Redesigning an antibody against a winged helix-turn-helix protein

The target is a winged helix-turn-helix domain-containing protein from Solirubrobacterales: MTVPTDAESPYGRPARDRTVLQALVDEPGATLEQLAAATGIAARVLAPTLWRLEEERRVVHEAHRWFATEE

We start from this antibody Fv, with its heavy (H:) and light (L:) chains numbered sequentially and target residues left unprefixed: VH: EVQLVQSGAEVKKPGESLKISCKGSGYDFTSSYIGWVRQMPGKGLEWMGVINPYLGFTRYSPSFQGQVTISADKSISTAYLQWSSLKASDTAMYYCARATVVRHGGYYHYIYDVWGKGTTVTVSS VL: QSVLTQPPSASGTPGQRVTISCSGSSSNFSSDDLYWYQQLPGTAPKLFIYRGDIRLSGVPDRFSGSKSGTSASLAISGLRSEDEADYYCAARGSGSFSYVFGTGTKVTVL

This is the structural model for those sequences.
Amino acid sequence: MTVPTDAESPYGRPARDRTVLQALVDEPGATLEQLAAATGIAARVLAPTLWRLEEERRVVHEAHRWFATEE
Amino acid sequence: EVQLVQSGAEVKKPGESLKISCKGSGYDFTSSYIGWVRQMPGKGLEWMGVINPYLGFTRYSPSFQGQVTISADKSISTAYLQWSSLKASDTAMYYCARATVVRHGGYYHYIYDVWGKGTTVTVSS
Amino acid sequence: QSVLTQPPSASGTPGQRVTISCSGSSSNFSSDDLYWYQQLPGTAPKLFIYRGDIRLSGVPDRFSGSKSGTSASLAISGLRSEDEADYYCAARGSGSFSYVFGTGTKVTVL
């Protein structure tokens, strides 16, 4: 039995990115802890995900609150 | 008032280590990034890199990757720039600056809005 | 690496208009992510303009930015002796954390 790669999994990087971005569309200004609760994604996974999304200009943060930059 | 207070001037010899500091006050230090900028005597500004002091992640300019270490201790609101072995060519002014987000026209911009006064580092035999 | 090219110097007499160009040579340059900094002698840089043409609060309106594609300019109208400084453009690349300063322009008031 093979484990799907991130590109092929509904829980891989692209799906996780969409889940996080949608959560920020639904609740702009969520903290890391609020995102963890809303998405079910552990904070230790969310932190590097948010850093990468911010580098990609897809999120920003101010005062520990995160915002999606896209419509 | 938001301030970045940098450590004092340093006179060092080649091969010595050095860690200079940048302490933020008047705001939540972990809410913004801290960047480092070098200015060699009589030369222009060079962006060295940036740290997210809340998450601990860093990004370096390719020119400085592996040459310096940027770090932070959020418990004392302080960012650091560190060399393991100084060279004479490290002689320069070093600024820290706070990067913050502004919005205009639906777009977000990271700007360096608050700067420290700089730390002069002189490396000579 | 991206290079933001500026003239090394510019000069004028009091009351004149001085223009400083900034041009990028790569796809990472965008005038929407362009900034202008003033550095007075012996001091830290100070941000004057972001997004190519938006002045920060407290910046005199005789400073204006303009932008077109991969180039931008800073104009100083009504030049004053206190405007004698180094001026740097800066840009963000395609990623949020990349930052590049231009080569710098020394403005002299004659």

Every structure and binding outcome here is a prediction of interface quality, untested by experiment.

1. H:Y54N + H:F57I is predicted to impair binding severely. In the parent sequence, H:Tyr54 rests against His64, while H:Phe57 covers a nonpolar helical patch of Ala47, Pro48 and Trp51. Both replacements are smaller and may fit these surfaces less well, but the variant has no reliable pose to check. We keep the parent sequence.

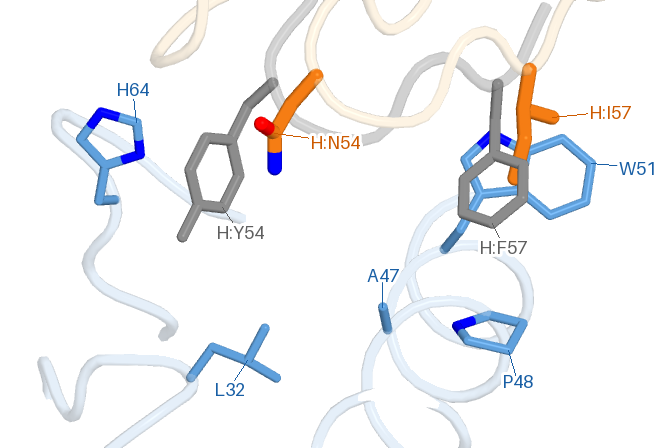
H:F57I and H:Y54N near Ala47, Pro48, Trp51 and His64, with old side chains gray, new ones orange and target residues blue. Only one of the repeated predictions is pictured each time, with dashes for its possible hydrogen bonds; the text counts only contacts that most of the models share.

2. With H:T30Q + L:F97N, computed binding falls sharply, and we drop the pair. H:Thr30 normally hydrogen-bonds to His64, and L:Phe97 lies against Trp51, Glu54 and Glu55. The new complex is uncertain, but glutamine may overshoot the hydrogen bond, and asparagine offers the tryptophan little nonpolar surface.

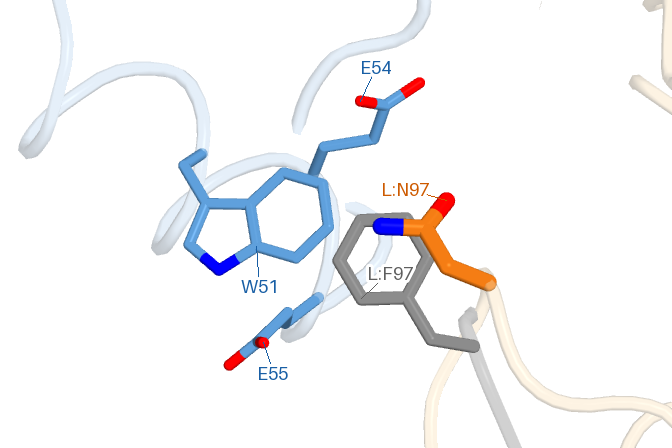
L:F97N beside Trp51, Glu54 and Glu55.

3. H:S31I + H:Y54L + L:F97Y is predicted to weaken binding greatly and is set aside. H:Ser31 only grazes His61, Ala63 and His64 in the parent sequence. The changes add bulk there, remove the ring next to His64 and put a hydroxyl on the ring next to Trp51. With no dependable pose, we cannot separate their effects.

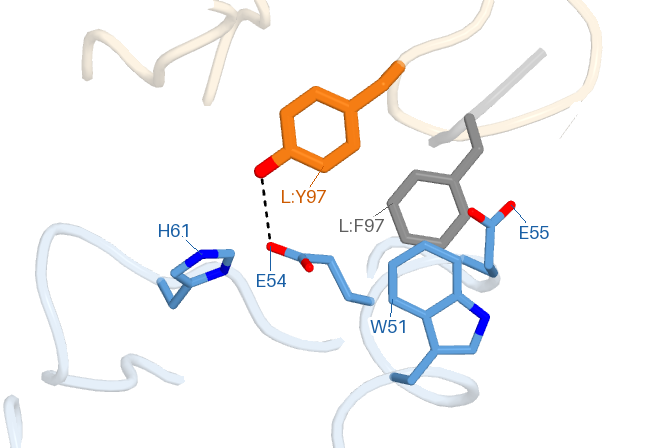
L:F97Y with Trp51, Glu54, Glu55 and His61.

4. For H:L55A + L:F97Y, computed binding drops steeply, so the parent sequence stays. H:Leu55 makes only glancing contact with Ala47 and Trp66, and alanine would probably lose it. Neither variant carrying L:Tyr97 docks convincingly. Perhaps its hydroxyl lacks room or a partner, though other changes accompany it both times.

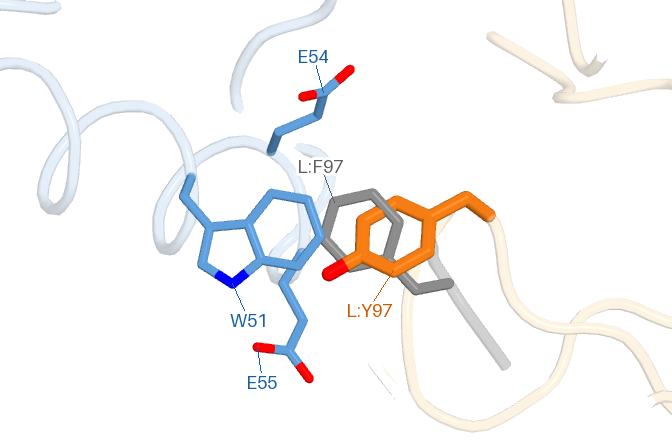
L:F97Y by Trp51, Glu54 and Glu55, with the variant laid onto the earlier design's pose.

5. H:F57R + H:Y108F is predicted to impair binding heavily, and we discard it. No trustworthy complex emerges. H:Tyr108 sits against Val60 and Thr69, and phenylalanine preserves its ring. The likelier culprit is arginine, which brings a charge to the nonpolar patch that H:Phe57 covers.

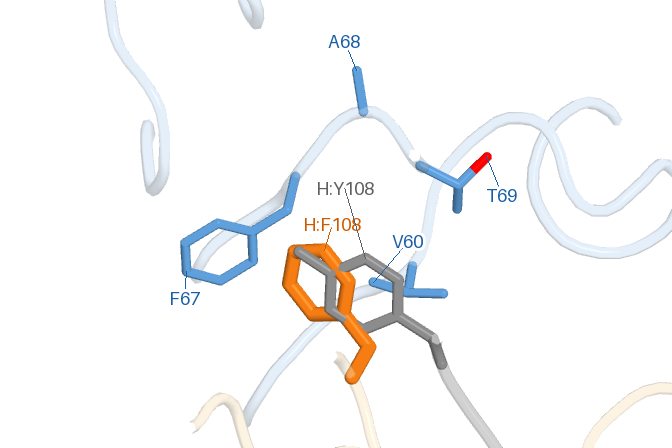
H:Y108F near Val60, Phe67, Ala68 and Thr69.

6. Computed binding goes far down with H:R59K + L:F97V, and neither change is kept. Both parent residues touch Glu55, H:Arg59 through a salt bridge. Lysine retains the charge with less reach and fewer hydrogen-bond donors, while valine gives up the ring against Trp51. Either could matter, as the pose is unresolved.

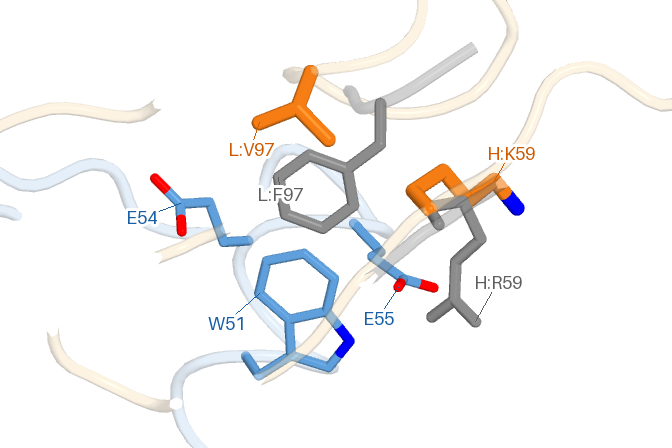
L:F97V and H:R59K beside Trp51, Glu54 and Glu55.

7. H:Y33K + H:V101L is predicted to improve binding and becomes the parent sequence. H:Tyr33 lay against Trp51, Glu54 and His61, donating a hydrogen bond to Glu54. Lysine trades that packing for a salt bridge to the same glutamate. In CDR-H3, H:Val101 scarcely reached His61, whereas the longer leucine settles on Val60.

Elsewhere, H:Tyr110 gains a hydrogen bond to the His61 backbone and L:Ser96 now touches Arg57, while H:Asp28 loses its bond to His64. Charge pairing and added nonpolar contact plausibly outweigh the losses, although we cannot credit either change alone.

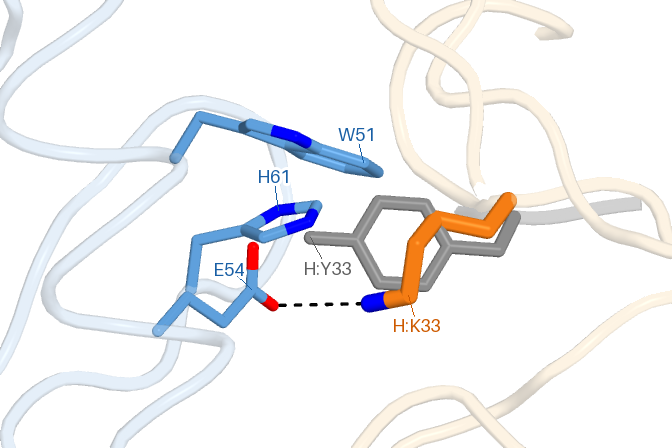
H:Y33K with Trp51, Glu54 and His61.

8. H:L55D + L:S96V sends computed binding far down, leaving variant 7 in place. In that parent sequence, H:Leu55 nestles against Ala47 and Trp66, an unpromising setting for a carboxylate. L:Ser96 hydrogen-bonds to the backbone of Glu54 and Glu55, and valine has no hydroxyl to contribute. These explanations are tentative because the variant finds no credible pose.

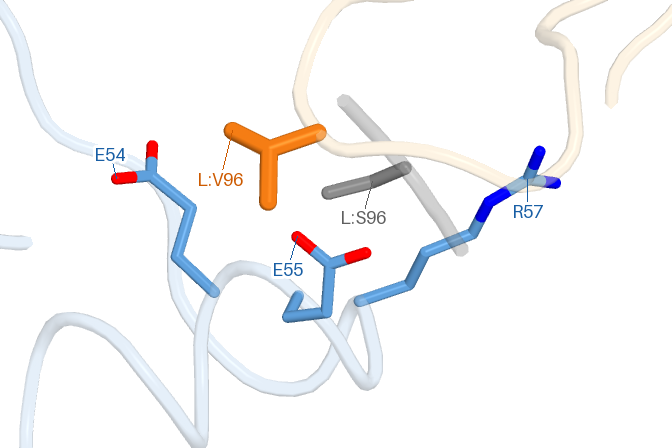
L:S96V near Glu54, Glu55 and Arg57.

9. H:S31T + H:Y54K + L:R92H is predicted to impair binding drastically and goes no further. H:Ser31 now touches Ala63, H:Tyr54 still meets His64, and L:Arg92 sits close to the like-charged Arg57. Histidine might ease that repulsion, while lysine may be a poor neighbor for His64. The model is too uncertain to tell us what happens at any of these sites.

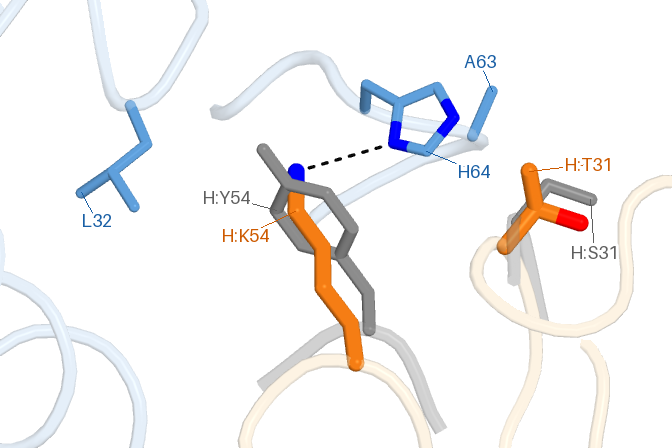
H:S31T and H:Y54K with Leu32, Ala63 and His64.

10. With L:D33F + L:G93I, we see a large fall in computed binding and retain the parent sequence. L:Asp33 forms a salt bridge with Arg57, which phenylalanine cannot do. L:Gly93 just brushes the same arginine, and a beta-branched residue might constrain the loop there. No reliable pose is available to test either idea.

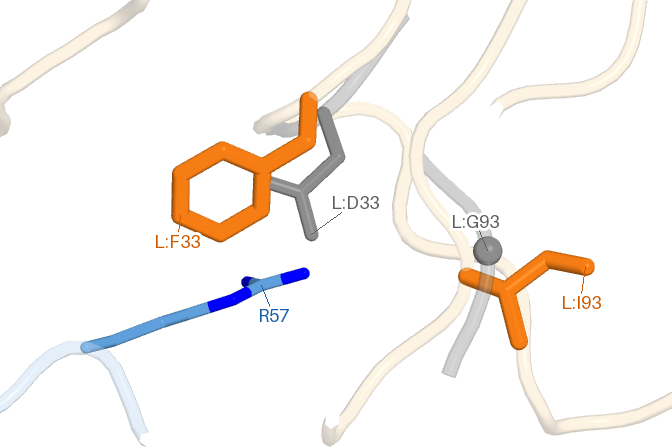
L:D33F and L:G93I around Arg57, with the variant laid onto the earlier design's pose.

11. H:N52R + H:L55I + L:S96G is predicted to reduce binding markedly and is dropped. The variant does not dock with confidence. Arginine may crowd the spot where H:Asn52 meets Trp51, isoleucine reshapes the contact with Ala47 and Trp66, and glycine removes the serine hydroxyl near Glu54 and Glu55.

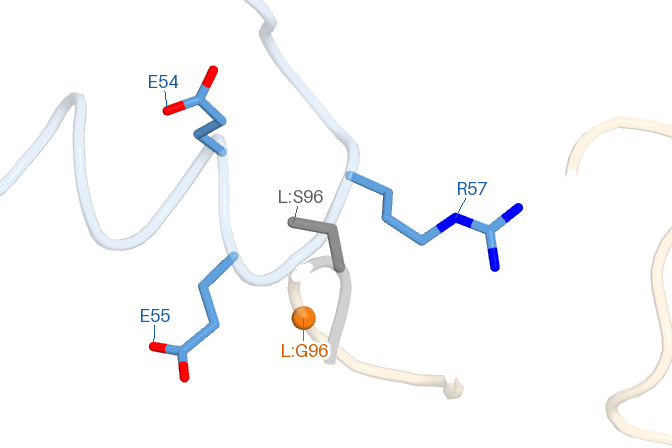
L:S96G beside Glu54, Glu55 and Arg57.

12. Computed binding goes down with H:S31F + L:G95L, so variant 7 remains the parent sequence. H:Phe31 extends the serine's contact with Ala63 to His64 and adds a backbone hydrogen bond with Ala63. L:Leu95 makes no lasting contact, where glycine skimmed Glu55 and Arg57.

H:Asn52 gains a hydrogen bond to His61, and H:Leu101 engages Glu62. However, H:Leu55 leaves Ala47, H:Tyr108 leaves Thr69, and L:Ser96 loses its backbone bond with Glu55. The antibody seems to shift, giving up more than its new contacts are worth.

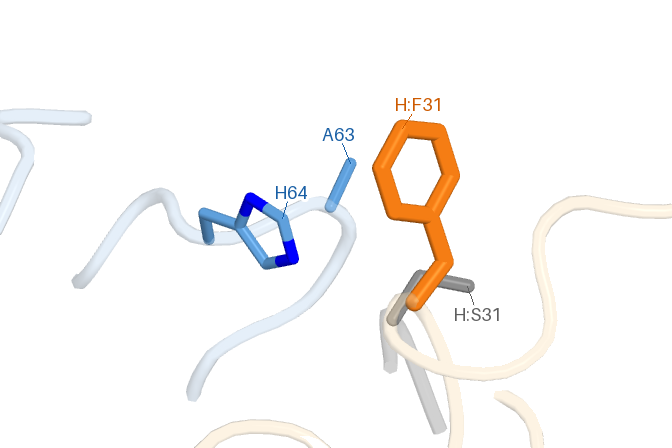
H:S31F against Ala63 and His64.

13. H:Y54E + H:F57L + L:G95N is predicted to improve binding, and we carry all three changes forward. Where tyrosine simply leaned on His64, H:Glu54 contacts both His61 and His64 and hydrogen-bonds to each. A carboxylate suits these imidazole donors, perhaps reaching them in a way the earlier asparagine, leucine and lysine could not.

H:Leu57 keeps the contacts with Ala47, Pro48 and Trp51, so that patch does not appear to require an aromatic ring. L:Asn95 only skirts Glu55, Glu56 and Arg57. Meanwhile, H:Asp28 regains its bond to His64, H:Lys33 meets Trp51, and the H:Thr58 backbone hydrogen-bonds to Trp51. H:Tyr110 loses contact with Val60, and L:Ser96 with Arg57. The histidine bonds are an appealing explanation, but the glutamate is never tested alone.

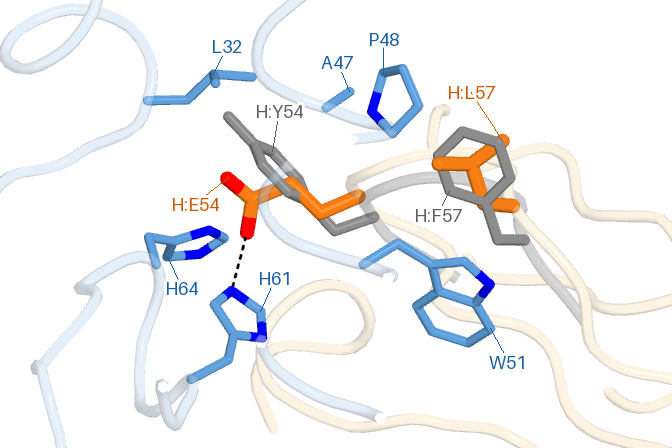
H:F57L and H:Y54E with Ala47, Pro48, Trp51, His61 and His64.

14. H:D28N + H:L101W + L:S96K is predicted to impair binding severely, and variant 13 stays. Asparagine removes the charge from a hydrogen-bond partner of His64. Tryptophan may be too large for the place H:Leu101 occupies against Val60 and Glu62. Lysine could disturb the close hydrogen bonding of L:Ser96 with Glu55, despite its complementary charge. The uncertain pose leaves all three possibilities open.

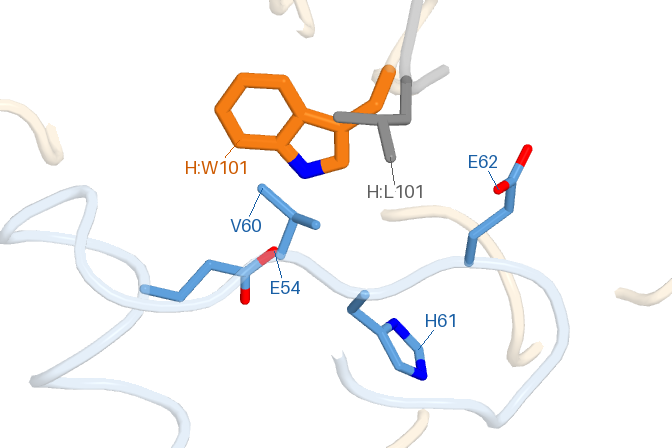
H:L101W near Glu54, Val60, His61 and Glu62, with the variant laid onto the earlier design's pose.

15. For L:D33N + L:G93P, computed binding goes down, and we keep the parent sequence. The salt bridge from L:Asp33 to Arg57 becomes a neutral hydrogen bond. L:Gly93 now bonds to Arg57 through its backbone, and proline loses this, retaining only a faint contact. A new backbone bond from L:Arg92 to Arg57 apparently does not compensate.

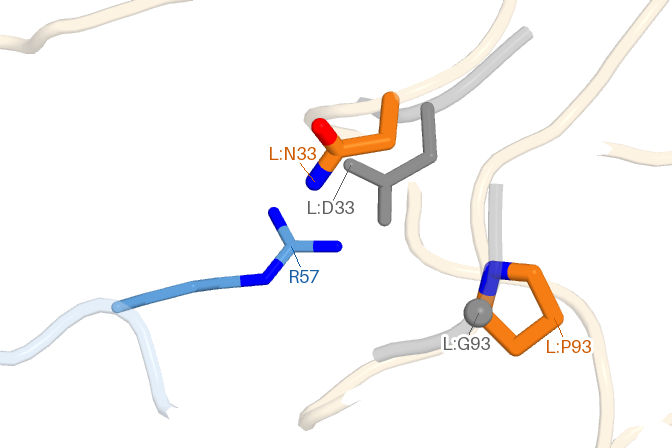
L:D33N and L:G93P beside Arg57.

16. L:G93L + L:S94N is predicted to improve binding and becomes the parent sequence. L:Leu93 preserves the backbone hydrogen bond to Arg57, showing that this bond does not need glycine. L:Asn94 loses the backbone bond that serine made and hardly reaches the arginine. These contacts do not explain the gain.

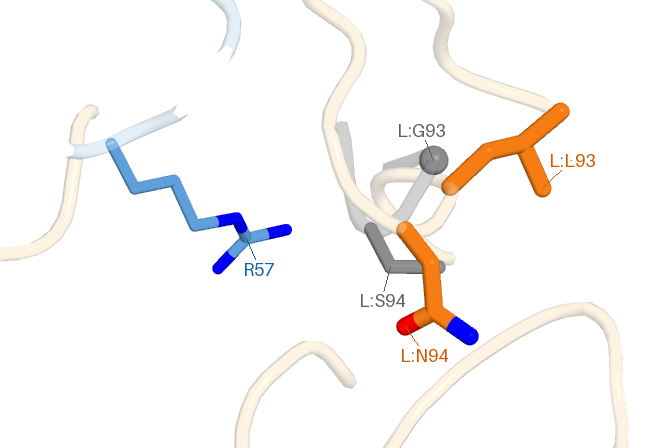
L:G93L and L:S94N beside Arg57.

Variant 16 is the best design overall, with a confidently modelled interface and far better predicted binding than the start. It carries H:Y33K + H:Y54E + H:F57L + H:V101L + L:G93L + L:S94N + L:G95N.

Its sequence is: VH: EVQLVQSGAEVKKPGESLKISCKGSGYDFTSSKIGWVRQMPGKGLEWMGVINPELGLTRYSPSFQGQVTISADKSISTAYLQWSSLKASDTAMYYCARATLVRHGGYYHYIYDVWGKGTTVTVSS VL: QSVLTQPPSASGTPGQRVTISCSGSSSNFSSDDLYWYQQLPGTAPKLFIYRGDIRLSGVPDRFSGSKSGTSASLAISGLRSEDEADYYCAARLNNSFSYVFGTGTKVTVL

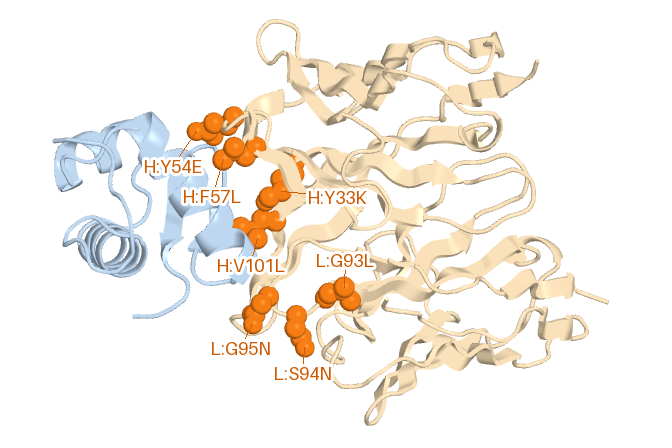
The whole final complex, with the target pale blue, the antibody pale orange and side chains that differ from the start as orange spheres.

So what does this target want? Since changes always come in groups, we read the predictions as preferences rather than rules. They favor nonpolar cover around Trp51: leucines at H:55 and H:57, which also reach Ala47, and phenylalanine at L:97. On the strand, they favor H:Leu101 and H:Tyr108 against Val60.

Around that packing, they favor matched charges and hydrogen bonds. H:Lys33 and H:Tyr110 meet Glu54, H:Arg59 pairs with Glu55, and the small L:Ser96 bonds to the Glu55 backbone. H:Glu54 spans His61 and His64, with H:Asp28 and H:Thr30 also holding His64. Arg57 takes an acid at L:33 and a backbone bond from L:93.

The predictions argue against charges at H:55 or H:57, against removing the acid at L:33, and against isoleucine or proline at L:93. Every variant that replaces L:Phe97 or L:Ser96 has much poorer computed binding, so those two are best left alone.